The target is a glycosyltransferase from Klebsiella pneumoniae.

Target sequence: MEPSELQHKIKKILAVGRLTYQKNFHRLINLWSKIDSTGWELCIVGEGDDYESLINLCQRLELNNIKIKKPDKNIQLLYKESSVLVMTSRYEGLPMVLIESKNFGLPVIAFDCKTGPAEIISNDGYLVDYSNDCEFLIKLEKLMFNHELRKELSLNAIKNSKELLL

Starting binder: MSLAERILKLGERLLKKAKKELGDDYKEYLKLMADDIKDYADRYGLKDELAEYAEDEGKDEFAKEIRKRLKR

Predicted complex (target, then binder):
């Protein structure tokens, strides 16, 4: 992704993965309920056994700005237009979404779960202690409402994508 | 270098770090990594490229775990 394309990003938070225990999108939705998300959309892309439970959680928390979408071949458009990628997994093997985020200048925030996030996230995102919801909320809110910070992290992500994947 | 080759090189680097940091627990990490790579390959149509890698690498433990997922 070219740096000049960053101007096409909109107020969308992206999460990508199977809707399963491992990815723990319930934790993400609960965190989302504690932020003033006016004007923002949380887009969760995936399918899996947790779908109905996640929908029910959104309803119980009265959250109307969350979309849960099936995966499709046009996911690159979501990476291009989104402003932040979030990951709240309990554990990971090779979290490819963090790699793809760099290619599209997409700053990330993730819990430091075992394993992978610590090896991939650098000056292009926030790595948050796994047990620290308060830090995650503060950092996510900072990413949402500080456009200059997002721009800096996005440029770093694009640079890092060229170095990491070569 | 193809997308599949870049993914597999990253996986090998992460596995090397996991062996140093996790001791024998790295074997569970390897299985999780192979699962993630297979899921990614299915999403982006990279199955044939990963099969070529796994065949070329023969007895490598990373390649063996990938082969297990491709033959299911």

Every structure and binding verdict here comes from computation, not experiment.

## Step 1

What does Lys17Tyr + Asp36Met + Ile37Val + Arg43Gln do? On the binder's second helix, Asp36 hydrogen-bonds to the backbone of target Gly93 and Leu94, near the like-charged Glu92, while Ile37 rests on that leucine. Lys17 and Arg43 only graze the target.

Result: Predicted binding is about unchanged, so the starting design remains the incumbent. The pose shifts, and Met36 packs against target Gly93 and Leu94. Relief from charge repulsion may offset the lost hydrogen bonds.

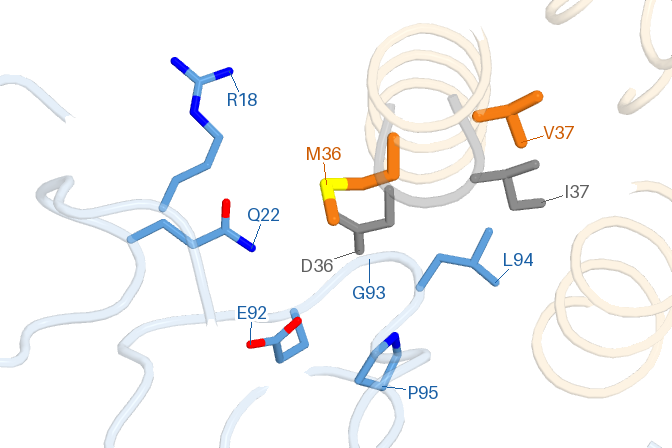
Asp36Met + Ile37Val, with old side chains gray, new ones orange, and target residues including Glu92, Gly93 and Leu94 blue. Throughout, dashed lines are the polar contacts of just the one model drawn; the text follows the consensus of the predictions, so the two can differ.

## Step 2

How does Tyr29Glu + Ile37Val + Tyr44Ser fare? Within helix 2, Tyr29 hydrogen-bonds to the target's Gly93 backbone and covers its Thr115; Tyr44 has no stable partner.

Result: The variant ties with the incumbent in silico. Glu29 hydrogen-bonds to target Thr115, perhaps compensating for the missing ring.

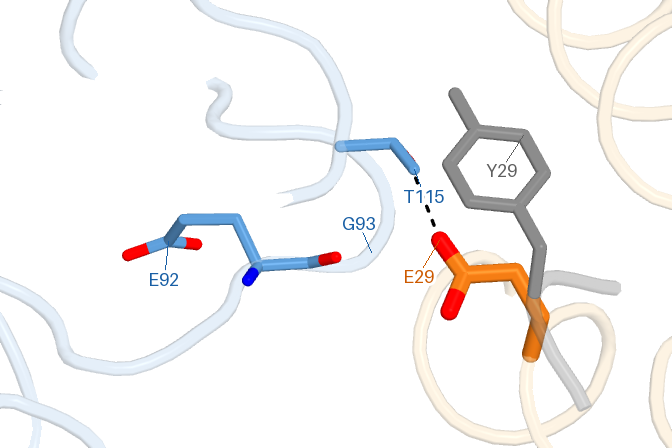
Tyr29Glu beside target Glu92, Gly93 and Thr115.

## Step 3

What if Tyr29Phe + Asp36Asn alters both residues that bond to the target's Gly93 backbone?

Result: Predicted affinity holds steady, and the incumbent stays. Phe29 retains the ring packing, while Asn36 bonds to the target's Leu94 backbone. Neither the hydroxyl nor the charge appears essential.

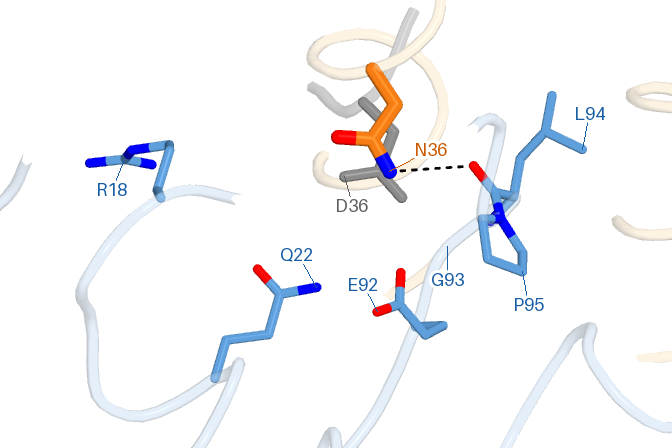
Asp36Asn near target Glu92, Gly93 and Leu94.

## Step 4

What follows from Lys17Ile + Met33Ile + Asp36Trp + Tyr40His? Like Asp36, Met33 meets target Gly93 and Leu94, while Tyr40 lies against target Met96 and Glu100.

Result: This is a far poorer predicted binder. No reliable pose emerges, so contacts cannot explain it, though tryptophan may be too bulky beside the target loop.

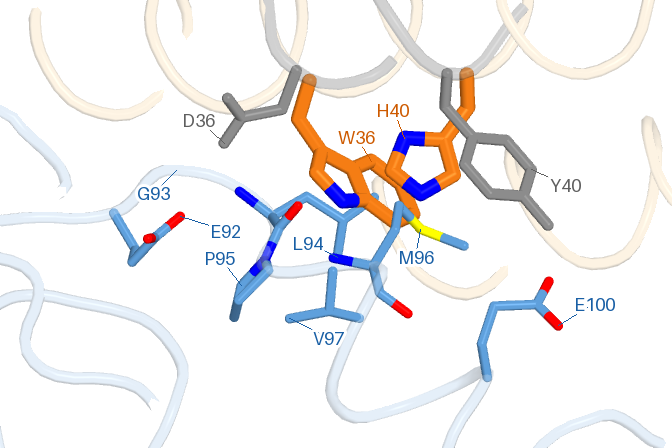
Asp36Trp + Tyr40His laid onto the incumbent's pose, with target Gly93, Leu94, Met96 and Glu100.

## Step 5

Where does Met1Ala + Arg13Phe + Leu32Arg + Asp36Gln lead? Met1 and Arg13 brush target Leu165 and Leu166 respectively, and Leu32 leans on target Tyr91.

Result: The variant underperforms in silico. Yet Arg32 keeps its packing, and Gln36 preserves the backbone bonds while adding a hydrogen bond to target Glu92. The contacts leave the decline unexplained.

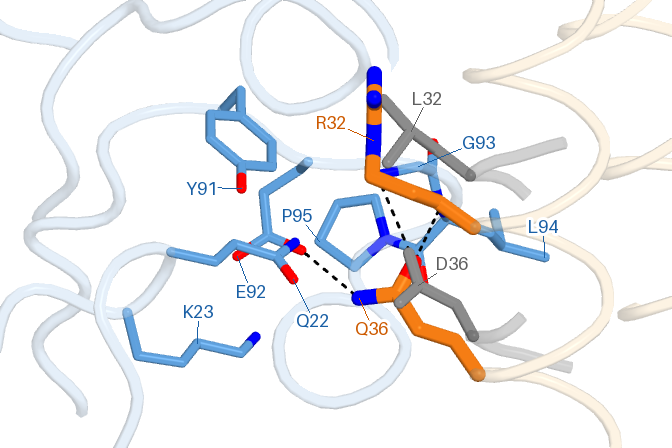
Leu32Arg + Asp36Gln alongside target Tyr91, Glu92 and Gly93.

## Step 6

What comes of Leu3Tyr + Leu14Met + Tyr29His + Arg43Gln? In helix 1, Leu3 lacks a steady contact and Leu14 meets target Glu119. Tyr29 covers target Gly93 and Thr115, and Arg43 skims target Ile75.

Result: The variant outperforms in silico and becomes the incumbent. Tyr3 hydrogen-bonds to target Glu100 and Asn103, and Met14 reaches target Leu94. His29 bonds to target Thr115 and the Glu92 backbone, and Gln43 to the target's Asp72 backbone. Added polar anchors on both helices plausibly help, though no change is isolated.

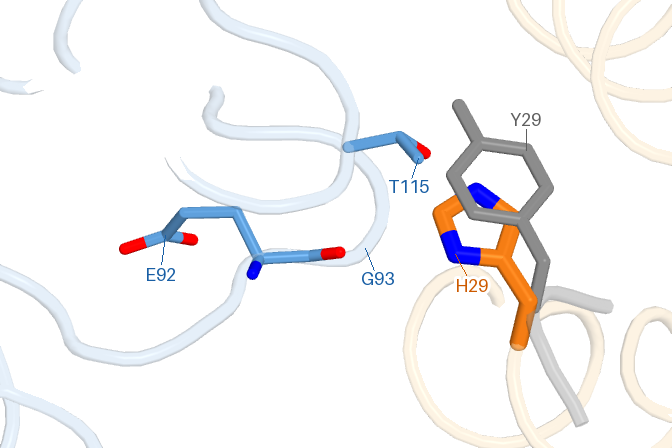
Tyr29His with target Glu92, Gly93 and Thr115.

## Step 7

How does Arg6His + Leu10Val + Tyr40Arg + Gln43Ile compare? Arg6 and Leu10 in helix 1 contact target Leu165, while Tyr40 and Gln43 hydrogen-bond to target Glu100 and Asp72 respectively.

Result: Predicted affinity decreases sharply. Arg40 forms a salt bridge with target Glu100, but the shorter Val10 loses target Leu165, and Ile43's side chain cannot hydrogen-bond. The new charge pair apparently cannot cover the losses.

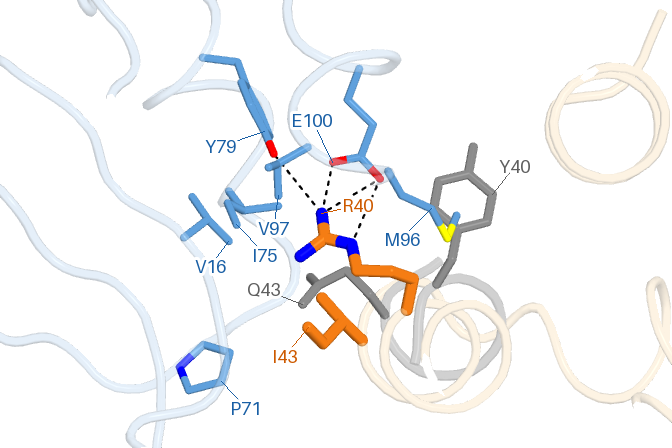
Tyr40Arg + Gln43Ile near target Pro71, Ile75, Met96 and Glu100.

## Step 8

What about Glu21Ala + Tyr40Met + Gln43Leu? Glu21 sits near the target's similarly charged Glu119, and Tyr40 and Gln43 each combine packing with hydrogen bonding.

Result: The set is predicted to impair binding. The repulsion disappears, and Met40 and Leu43 still touch target Met96 and Ile75, but their lost hydrogen bonds probably matter more.

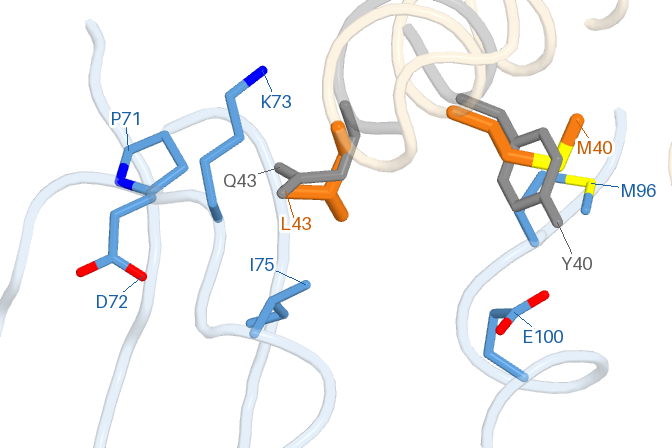
Tyr40Met + Gln43Leu beside target Asp72, Ile75, Met96 and Glu100.

## Step 9

What is the effect of Arg6Lys + Ile7Met + Glu21Phe + Leu22Pro, all in helix 1? Arg6 and Ile7 rest on target Leu165 and Met96 respectively; Leu22 makes no lasting contact.

Result: The variant is expected to be a much weaker binder. Met7 moves to target Ile99 and Glu100, and Lys17 loses its salt bridge to target Glu119. Proline, lacking a backbone amide hydrogen, may distort the helix.

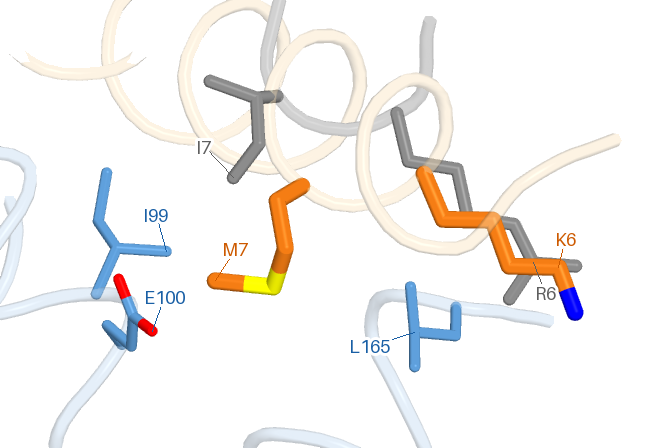
Arg6Lys + Ile7Met, with the old binder laid onto the new pose, near target Ile99, Glu100 and Leu165.

## Step 10

How might Arg6Leu + Arg13Ile + Leu32Asn + Tyr40Asp behave? Arg13 now bonds to the target's Leu164 backbone, and Tyr40 to its Glu100.

Result: Predicted affinity decreases. Both hydrogen bonds vanish, and Leu6 only grazes the target. Asp40 still meets target Met96, but a carboxylate likely suits neither that nonpolar residue nor the acid nearby.

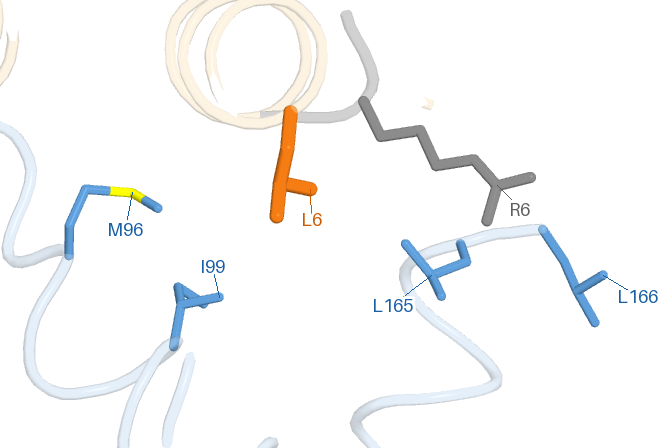
Arg6Leu among target Met96, Ile99, Leu165 and Leu166.

## Step 11

What does Tyr3His + Leu10Ile + Asp36Tyr + Asp39Glu bring? Tyr3 and Leu10 share target Leu165, Asp36 holds the target loop's backbone, and Asp39 forms a salt bridge with target Arg18.

Result: The variant underperforms heavily in silico. His3 and Ile10 both lose target Leu165, and Glu39 loses the bridge. Tyr36 trades the backbone bonds for bonds to target Gln22 and Glu92. Several weakened anchors may add up.

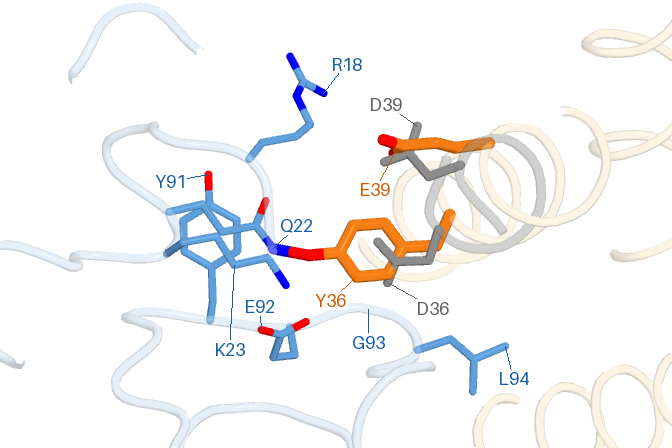
Asp36Tyr + Asp39Glu near target Arg18, Gln22 and Glu92.

## Step 12

How does Ile7Gln + Lys17Arg + Glu21Asp + Gln43Glu turn out? Ile7 contacts target Met96, Lys17 pairs with target Glu119, and Gln43 engages target Asp72 and Ile75.

Result: It is a much poorer predicted binder. Arg17 keeps the salt bridge, but Gln7 makes only glancing contacts and Glu43 disengages. Likely causes are a polar amide in a hydrophobic patch and an acid near target Asp72.

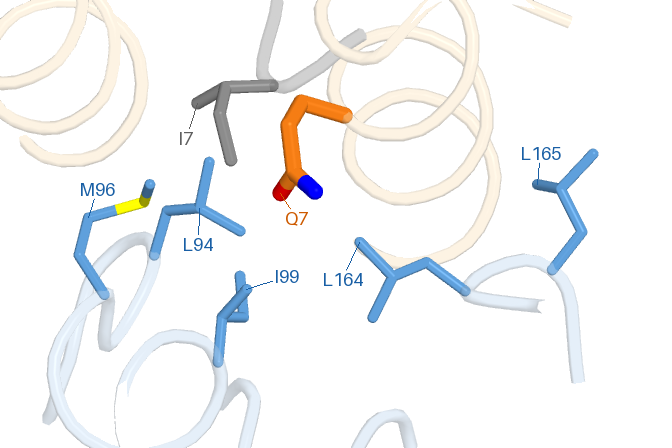
Ile7Gln facing target Met96, Ile99 and Leu164.

## Step 13

What happens with Asp39Glu + Ala51Leu + Asp56Glu? Asp39 pairs with target Arg18; the others, in helix 3, have no steady target partner.

Result: Predicted affinity increases, and all three changes carry forward. Glu39 merely brushes target Arg18, and Leu51 and Glu56 remain unengaged, so contacts do not explain the gain. Glutamate's greater helix preference over aspartate might contribute.

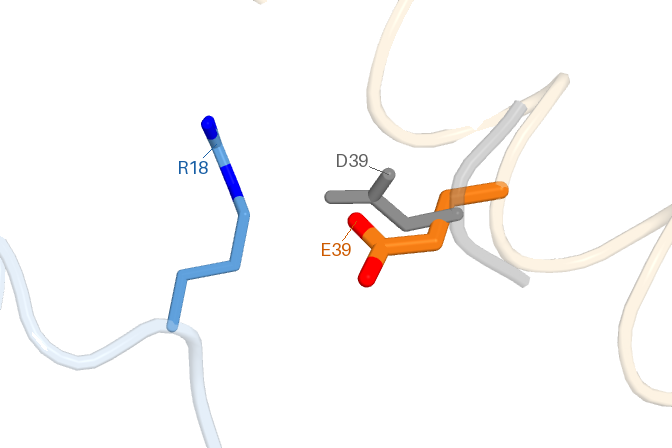
Asp39Glu beside target Arg18.

## Step 14

Where does Glu21Gln + Met33Tyr + Glu39Leu + Phe62Lys land? Met33 lies against target Gly93 and Leu94, Phe62 in helix 4 grazes that leucine, and both glutamates touch the target lightly.

Result: The set is predicted to impair binding severely. Tyr33 keeps the same partners, while Leu39 and Lys62 lose contact and His29 stops packing against target Thr115. A rigid ring may crowd the loop, or lysine may unsettle the binder's fold.

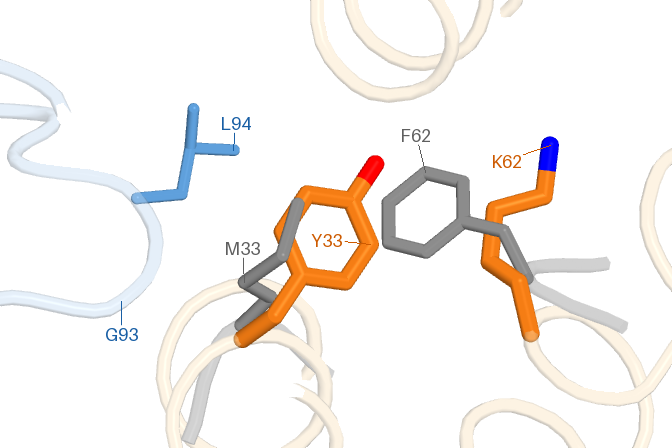
Met33Tyr + Phe62Lys with target Gly93 and Leu94.

## Step 15

Does Tyr53Met + Lys64Ile matter? Neither original residue, in helices 3 and 4, steadily contacts the target.

Result: Predicted binding is about the same, and the incumbent stays. Both replacements remain off the interface, which may be why.

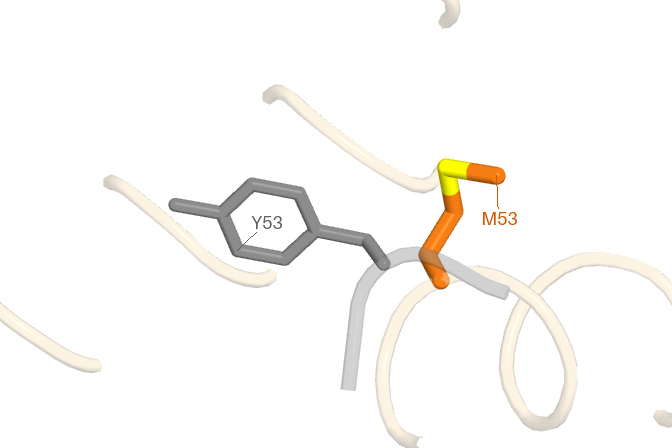
Tyr53Met, with no target residue close enough to draw.

## Step 16

What should one expect of Leu50Phe + Glu52Lys? Both positions lie in helix 3, without stable target contacts.

Result: The variant is a better predicted binder and becomes the incumbent. Neither new residue engages the target, but Leu22 now meets target Thr115 and Glu39 forms a salt bridge with target Arg18, although Tyr40 loses its hydrogen bond. The benefit is probably indirect, perhaps through altered helix packing.

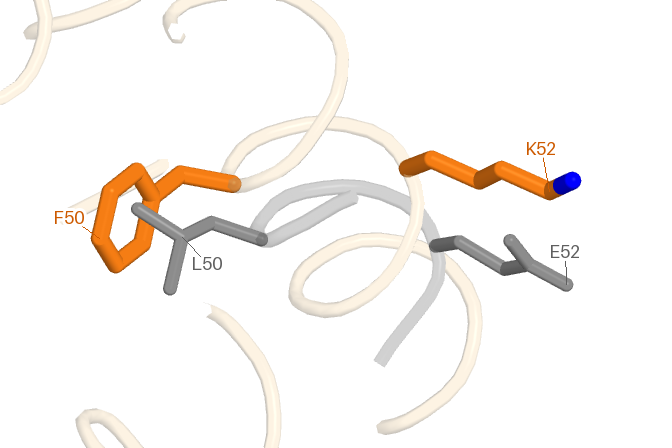
Leu50Phe + Glu52Lys, with no target residue in drawing range.

## Step 17

How does Glu28Asp + Tyr53Met + Ala63Tyr perform? These residues, in helices 2, 3 and 4, all lack steady target partners.

Result: It matches the incumbent in silico and is not kept. The replacements also stay unengaged, suggesting tolerant positions.

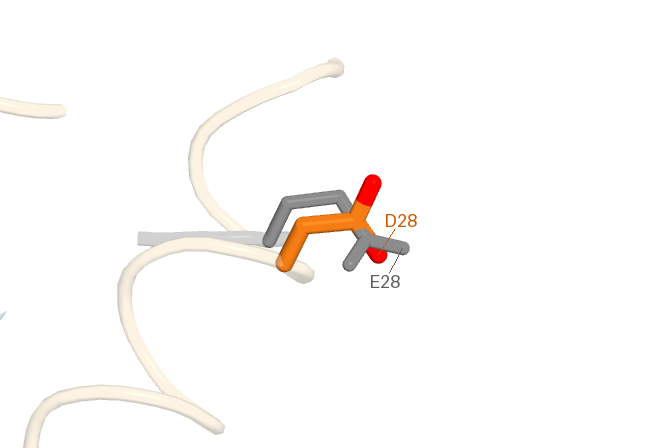
Glu28Asp, with no target residue near enough to show.

## Step 18

What does Ala4Ile + Lys59Thr do? Ala4 in helix 1 and Lys59 in a loop make no persistent target contact.

Result: Predicted affinity hardly moves, leaving the incumbent in place. Neither replacement gains a partner, and the packing shifts elsewhere seem to matter little.

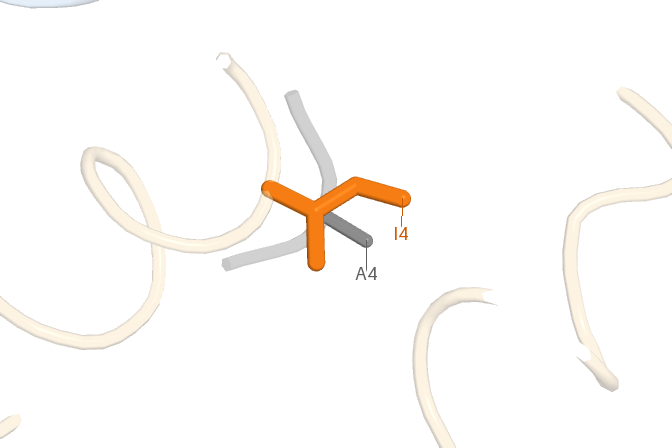
Ala4Ile, with no target residue close enough to appear.

## Step 19

What follows from Tyr3Met + Tyr44Glu? Tyr3 hydrogen-bonds to target Asn103 and rests on target Leu165. Tyr44 now packs against target Gln76 and bonds to target Glu100.

Result: The variant is expected to be a weaker binder. Met3 only skims target Asn103, and Glu44 puts negative charge beside target Glu100. Lost hydrogen bonds and repulsion probably both contribute.

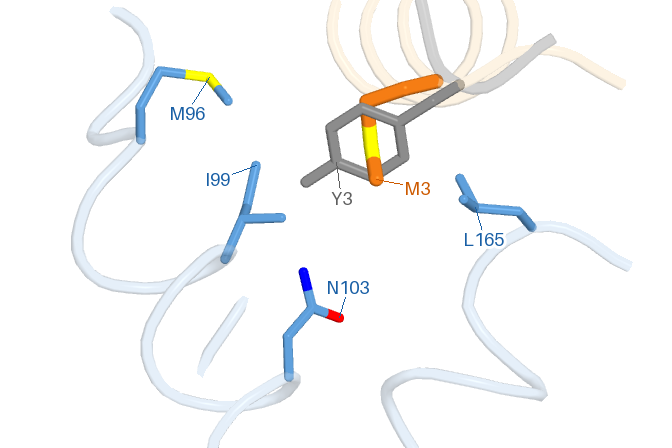
Tyr3Met near target Met96, Ile99, Asn103 and Leu165.

## What the target wants

The best design comes from step 16 and is a far better predicted binder than the start. It carries Leu3Tyr + Leu14Met + Tyr29His + Asp39Glu + Arg43Gln + Leu50Phe + Ala51Leu + Glu52Lys + Asp56Glu.

Final binder: MSYAERILKLGERMLKKAKKELGDDYKEHLKLMADDIKEYADQYGLKDEFLKYAEEEGKDEFAKEIRKRLKR

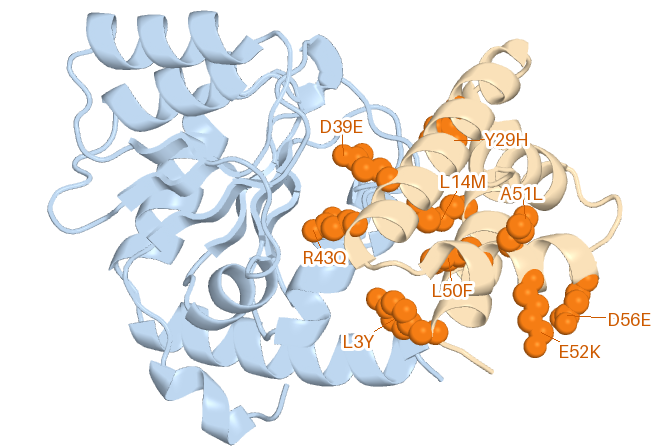
The final complex, with the target pale blue, the binder pale orange, and side chains that differ from the start as orange spheres.

Because changes came in groups, preferences at single positions are inferences. On binder helix 1, the predictions favor a hydrogen-bonding ring, Tyr3, toward target Asn103, and nonpolar Ile7, Leu10 and Met14 against the target's Leu94, Met96, Ile99 and Leu164. Lys17 supplies a positive charge opposite target Glu119.

On helix 2, they favor His29, flexible Met33 and compact Asp36 along the target loop from Glu92 to Leu94, although position 29 accepts several side chains and position 36 tolerates asparagine or methionine. An acid at 39 faces target Arg18, while Tyr40 and Tyr44 bring aromatic packing and polar tips to target Glu100. Every variant replacing Tyr40 underperforms in silico.

The predictions disfavor sets with large aromatics at 33 or 36, beta-branched residues at 10, replacements of Ile7, proline in helix 1, or acids at 40, 43 or 44. Helix 3 also deserves attention, since changes there can improve predicted binding without contacting the target.